# Mutating a minibinder against a nitrate reductase chaperone

The target was a bacterial nitrate reductase molybdenum cofactor assembly chaperone.

Target sequence: MIGKGSRMKHLDHYWHLAELFAYPTADFGETVQQVQTLLDERYPRAGAELRPFTEFVATASLVTLEELYLRTFDVQAVTTLDIGYVLFGDDYKRGKLLVHLNREHQEAGNDCGNELADHLPNVLRLLAKMGKADLRQELVEKIVAPALGKIIGEFDPHKLQQKNQVYQKHHKTLLEQPTGYGVIYRHPLLAVYRTLQEDFRIKEPPEVAPTTADFRQTVGSEMKLEADEP

Starting minibinder: RAEELMEKILEQLKRAREIKAEIKELLEKRHEAREKGEDDEGDDEFKEKLNELLKAKREIYELSIEMAKEIDEEEEEE

Backbone model:
Amino acid sequence: MIGKGSRMKHLDHYWHLAELFAYPTADFGETVQQVQTLLDERYPRAGAELRPFTEFVATASLVTLEELYLRTFDVQAVTTLDIGYVLFGDDYKRGKLLVHLNREHQEAGNDCGNELADHLPNVLRLLAKMGKADLRQELVEKIVAPALGKIIGEFDPHKLQQKNQVYQKHHKTLLEQPTGYGVIYRHPLLAVYRTLQEDFRIKEPPEVAPTTADFRQTVGSEMKLEADEP
Amino acid sequence: RAEELMEKILEQLKRAREIKAEIKELLEKRHEAREKGEDDEGDDEFKEKLNELLKAKREIYELSIEMAKEIDEEEEEE
Repeated sequence: MIGKGSRMKHLDHYWHLAELFAYPTADFGETVQQVQTLLDERYPRAGAELRPFTEFVATASLVTLEELYLRTFDVQAVTTLDIGYVLFGDDYKRGKLLVHLNREHQEAGNDCGNELADHLPNVLRLLAKMGKADLRQELVEKIVAPALGKIIGEFDPHKLQQKNQVYQKHHKTLLEQPTGYGVIYRHPLLAVYRTLQEDFRIKEPPEVAPTTADFRQTVGSEMKLEADEP
Repeated sequence: RAEELMEKILEQLKRAREIKAEIKELLEKRHEAREKGEDDEGDDEFKEKLNELLKAKREIYELSIEMAKEIDEEEEEE
């Protein structure tokens, strides 16, 4: 139990969880399998959530994986991985979140690469390296878990069917997508949520995220903590 | 001045979303061409739009760093 008993929290696994949401490359299957193994050993509920994704990735071509990623998160969005946008849109609150997250990334030595500071892989990497345990807890409770709940909710079958109908009207090729493609990224999102529940004691089920009104109050508290950094 | 920087950040967020909408259309054209077995027309335009998106994201990063310095300076005056 030494890894779990450390007061440093041994949160390096969030660095590996971030890899689940990287743009796919030729070795993506090996990367996902490594995360599957880690979760099976340390977070068996999260490992069970991830397994259908791991199995899908093991047999899919790189072209298929790239298209699925883009259709899910980037340009034809089932949802987005920009968790500040999920919670706030392009509102002033998202701008303030980005400013504060960039400062935390700099202090942690993180490079956000080609994505914004509130992109989920970047935030998971931040959780792995943050030294401020109370700020990390509040970030998860007030930002990451609620945003993941909303993102996971976008894989509701009725919402996906409506989105496919819109694309069907504009692009014939959407009619030929296998139905499983629309939901496959739900599995790694749930796996991350289950891991967060265990590490940070998040009691709410993944699909019962706080409303926007509750979050306005939460964001105010989060911003005050970040502003007090001497 | 902090308000001016935030307005610039919000403008770049809006621009990034607009560029993403353009990229979405280009991806649909690439997908249709690939299904017909044709060459992927418009690769240069697609790459140009990706570069524009990266520039907008970099601008947001630079503006956010500048804004963080403004917040720190305002707190020191207290």

Binding was never measured; every structure and outcome here is a computed prediction.

## Design 1

The first mutation was H to F at position 31, in the binder's first helix, where histidine only grazed the target's E67, R71 and T173. The predicted effect on affinity was beneficial, making this the best design so far. F31 settled against the target's L70 and V75, which probably suit a nonpolar ring better, and the binder's K24 gained a hydrogen bond to the V75 backbone.

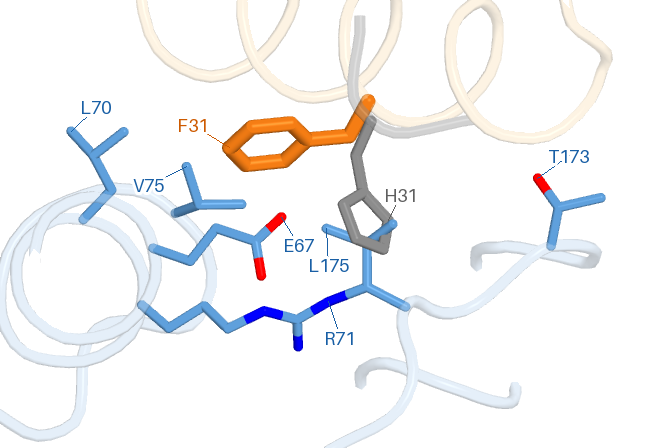
H to F at position 31 near L70 and V75, with the old side chain gray, the new one orange and target residues blue. The close-ups each come from a single predicted structure, whose polar contacts are dashed; the text follows the consensus of the predictions, so the two can differ.

## Design 2

Next came F to Y at position 31, the ring resting on the target's L70 and V75. According to the prediction, this variant bound worse than the best design so far. Tyrosine lay against the target's E67 and L175 instead, perhaps because its hydroxyl was unwelcome on the hydrophobic patch.

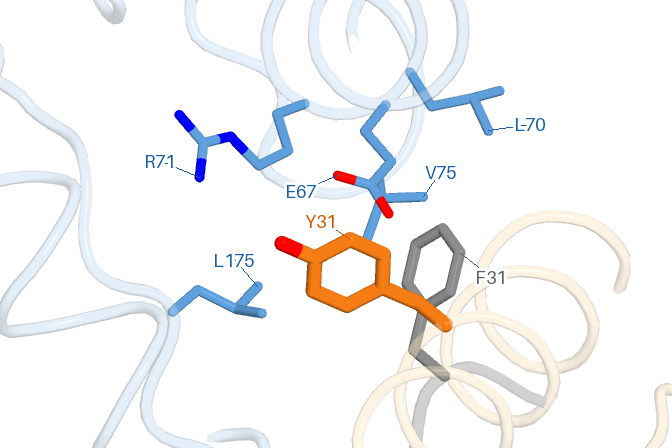
F to Y at position 31, with the target's E67, L70, V75 and L175.

## Design 3

This design paired L to I at position 13 with L to A at position 27, both in the first helix. L13 had contacted the target's D90 and L98, and L27 its V75. The modelled complex formed far less readily. I13 kept the same partners, A27 had no steady contact, and the binder's K24 lost its hydrogen bond. Either isoleucine's branching or alanine's smallness could have been responsible.

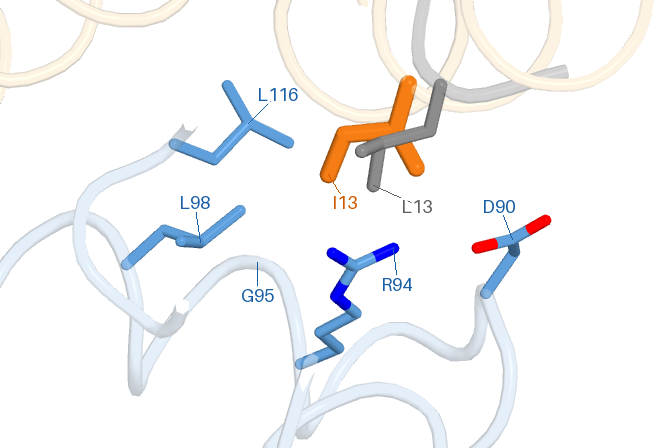
L to I at position 13, with the target's D90, R94 and L98.

## Design 4

The mutation F to N at position 31 replaced the ring lying on the target's L70 and V75. The expected effect on affinity was detrimental. Asparagine found no lasting partner, and the binder's K24 again lost its hydrogen bond. A short polar amide presumably could not cover the patch.

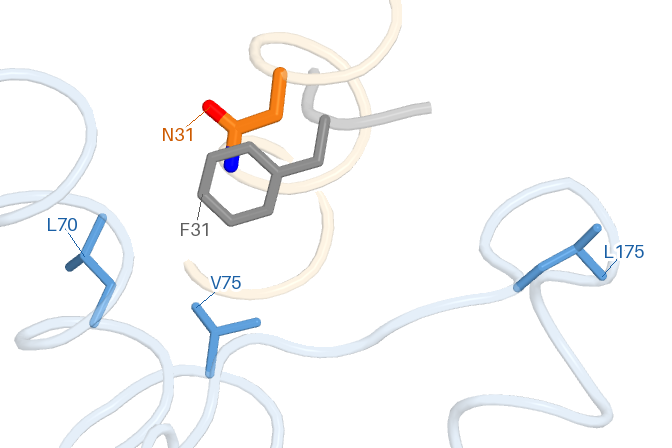
F to N at position 31, with the target's L70, V75 and L175.

## Design 5

With L to E at position 13, an acid replaced the leucine beside the target's D90 and L98. The variant was predicted to bind far worse than the best design so far. It could not be placed reliably on the target, so I can only infer that a carboxylate was costly between an aspartate and a leucine.

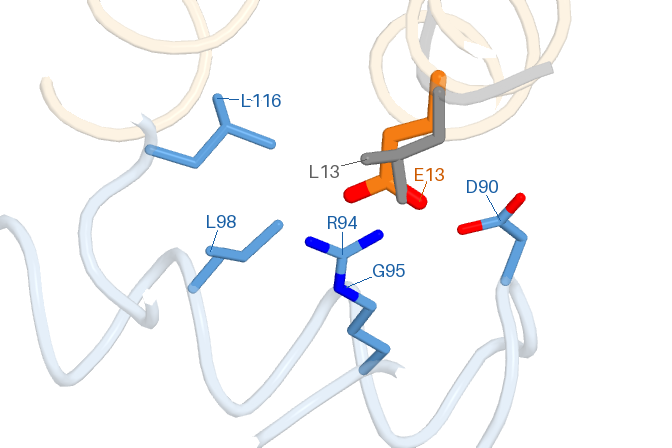
L to E at position 13, laid onto the earlier pose, with the target's D90, R94 and L98.

## Design 6

The opposite charge, L to K at position 13, went into the same spot by the target's D90 and L98. In the model, the complex formed far less readily. K13 made a salt bridge to D90 but sat close to the target's positive R94. The binder shifted, its M6 leaving the target's Y92, G95 and K96 while its K57 paired with the target's D74. The site seemed to need leucine's nonpolar shape more than a salt bridge.

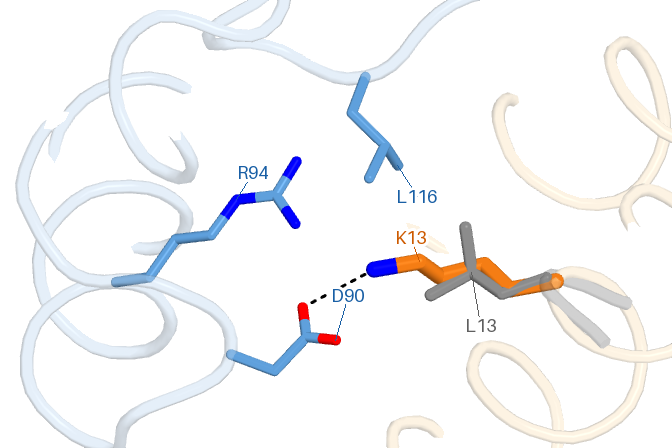
L to K at position 13, the old binder laid onto the new pose, with the target's D90, R94 and L116.

## Design 7

Here F to H at position 31 accompanied L to V at position 54, in the second helix. F31 had covered the target's L70 and V75, and L54 had met its N114. Affinity was predicted to suffer. H31 merely brushed the target's R71; V54 still reached N114, but the binder's K57 lost a hydrogen bond to that residue's backbone. Since this undid design 1, histidine could account for the decline, leaving valine's effect unknown.

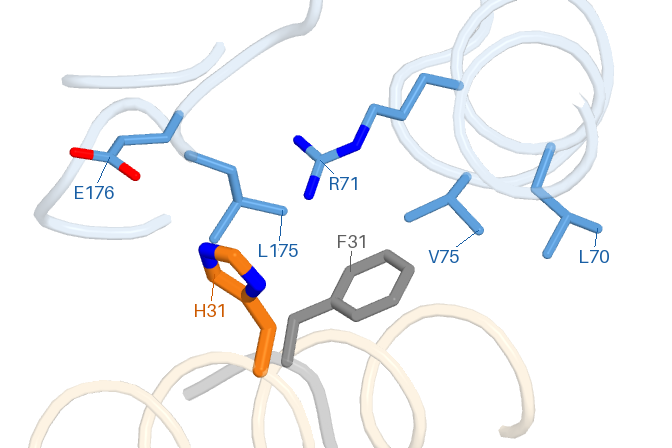
F to H at position 31, with the target's L70, R71 and V75.

## Design 8

The mutations L to S at position 27 and F to I at position 31 changed two residues leaning on the target's V75, with F31 also on L70. According to the prediction, binding was about the same, and neither was kept. S27 only skimmed V75, I31 skimmed the target's R71 and L174, and the binder's K24 lost its hydrogen bond. The contacts do not explain this tolerance, though position 31 did stay hydrophobic.

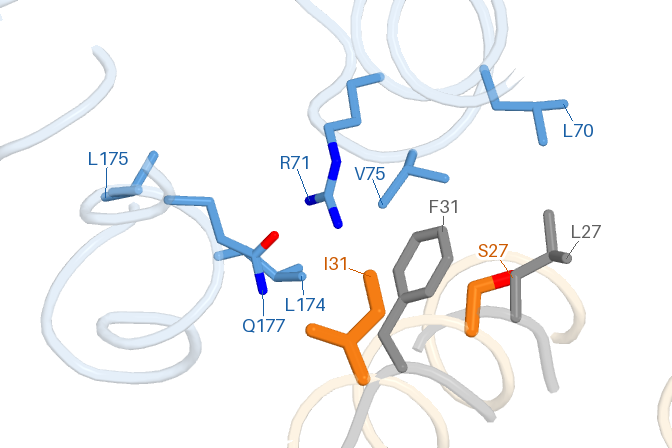
F to I at position 31 and L to S at position 27, with the target's L70, R71, V75 and L174.

## Design 9

This design combined L to K at position 13, by the target's D90 and L98, with K to R at position 57. K57 had engaged a target loop, hydrogen bonding to N114's backbone, pairing with E115 and lying against L116. The predicted complex formed far less readily. No trustworthy binding orientation emerged. Lysine at 13 had been very damaging alone, so arginine could not be judged.

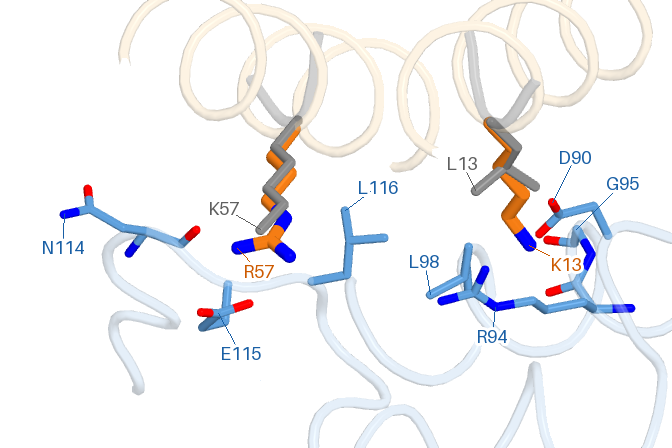
L to K at position 13 and K to R at position 57, laid onto the earlier pose, with the target's D90, L98, E115 and L116.

## Design 10

Next were E to M at position 35, which had no steady target contact, and A to Y at position 68, where the second helix met the target's R103. The computed effect on affinity was detrimental. M35 stayed unengaged, while Y68 leaned on R103 and hydrogen bonded to it. That gain does not explain the decline; tyrosine's bulk or the lost glutamate may have mattered.

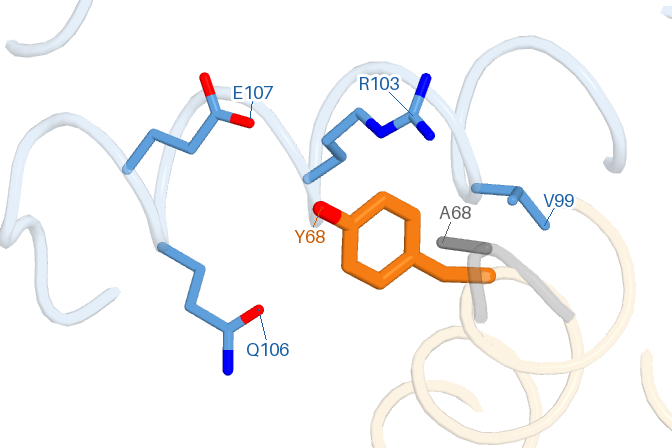
A to Y at position 68, with the target's V99, R103 and Q106.

## Design 11

The mutation L to I at position 54 reshaped the side chain against the target's N114. This variant was predicted to bind better and became the best design so far. I54 kept the same partner. The binder's K24 and K57 lost their hydrogen bonds to the target's backbone, and its R17 eased away from the target's like-charged R94. Isoleucine may have fitted the loop better, but the contacts give no clear reason.

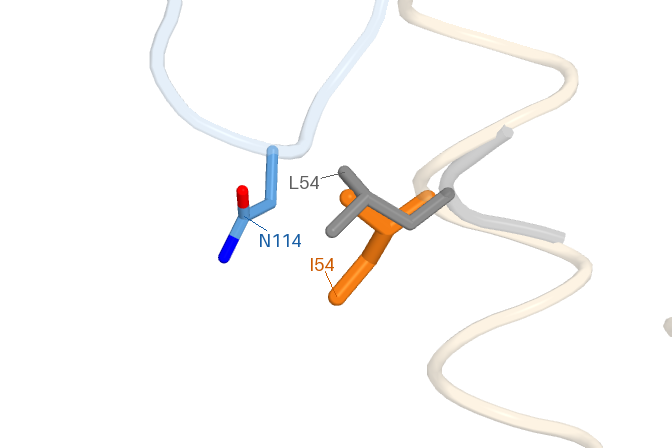
L to I at position 54, with the target's N114.

## Design 12

With R to K at position 58, the second helix exchanged a residue lacking steady target contact. The modelled complex formed about as readily, and the arginine stayed. K58 just grazed the target's N114, probably too peripheral to matter. The binder's R17 again approached the target's R94, at no evident cost.

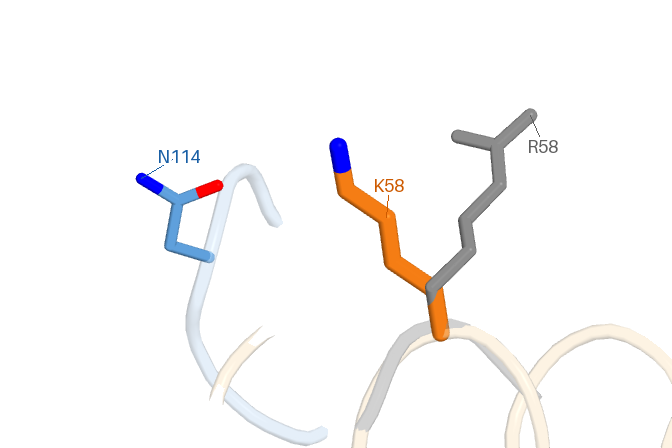
R to K at position 58, with the target's N114.

## Design 13

This design joined F to Y at position 46 and A to V at position 68. F46 had no regular target partner, and A68 lightly touched the target's V99 and R103. The expected effect on affinity was beneficial, and both mutations entered the best design so far. Y46 remained uninvolved, while V68 nestled against V99 and R103. Valine plausibly filled a small gap, although neither mutation was tested alone.

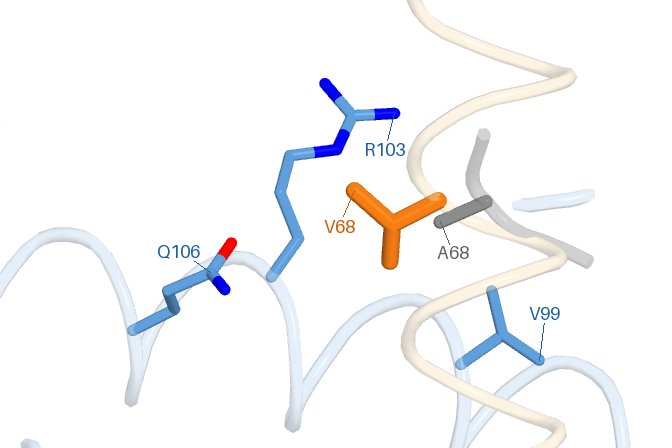
A to V at position 68, with the target's V99, R103 and Q106.

## Design 14

Here K to A at position 24 came with I to L at position 65. K24 had rested on the target's V75, and I65 had brushed its N102 and Q106. According to the prediction, the variant bound much like the best design so far, which was retained. A24 faintly touched the target's D74 and V75, and L65 its Q106, suggesting that both positions were marginal.

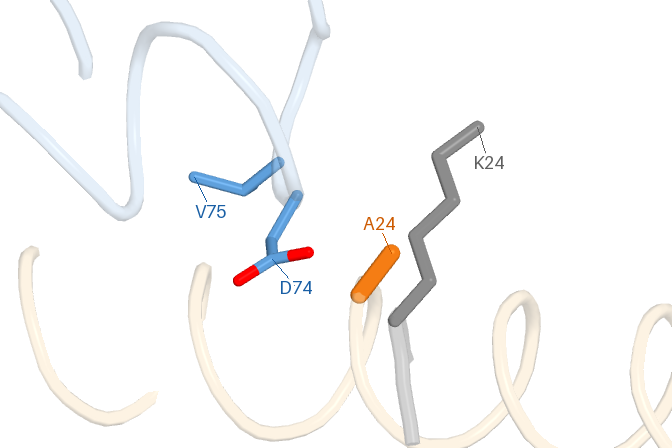
K to A at position 24, with the target's D74 and V75.

## Design 15

The mutation I to L at position 65, at the fringe of the target's N102 and Q106, was then made alone. The computed complex formed about as readily, and isoleucine stayed. L65 again only skimmed Q106. This implied that the alanine in design 14 had been roughly neutral too.

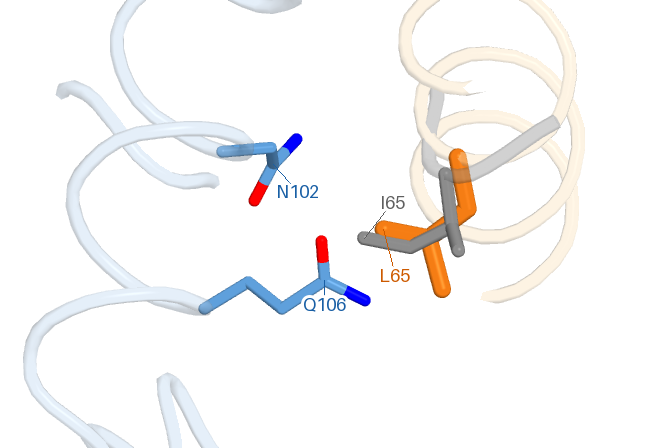
I to L at position 65, with the target's N102 and Q106.

## The final design

Design 13 was the best overall, carrying F31, Y46, I54 and V68. It was predicted to bind far better than the starting minibinder, with a confidently modelled interface.

Final sequence: RAEELMEKILEQLKRAREIKAEIKELLEKRFEAREKGEDDEGDDEYKEKLNELIKAKREIYELSIEMVKEIDEEEEEE

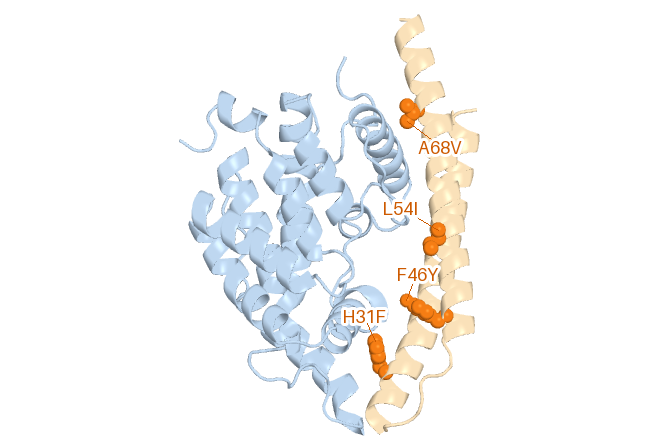
The final complex, with the target pale blue, the binder pale orange and the mutated side chains as orange spheres.

## What this target wants

The predictions favor leucine at binder position 13, against the target's D90 and L98, and a hydrophobic residue at 31, preferably phenylalanine, over its L70 and V75. On the second helix they favor isoleucine at 54 against the target's N114 and, tentatively, valine at 68 against its V99 and R103.

Salt bridges flanked this packing in the final model, linking the binder's R17, K20, R34, E35, K57 and E75 to the target's D90, D82, E67, R71, E115 and R103, respectively, though none was tested alone. Binder positions 24, 58 and 65 tolerated the mutations tried.

The predictions argue against either charge at 13, polar groups at 31 and, less certainly, a bulky ring at 68.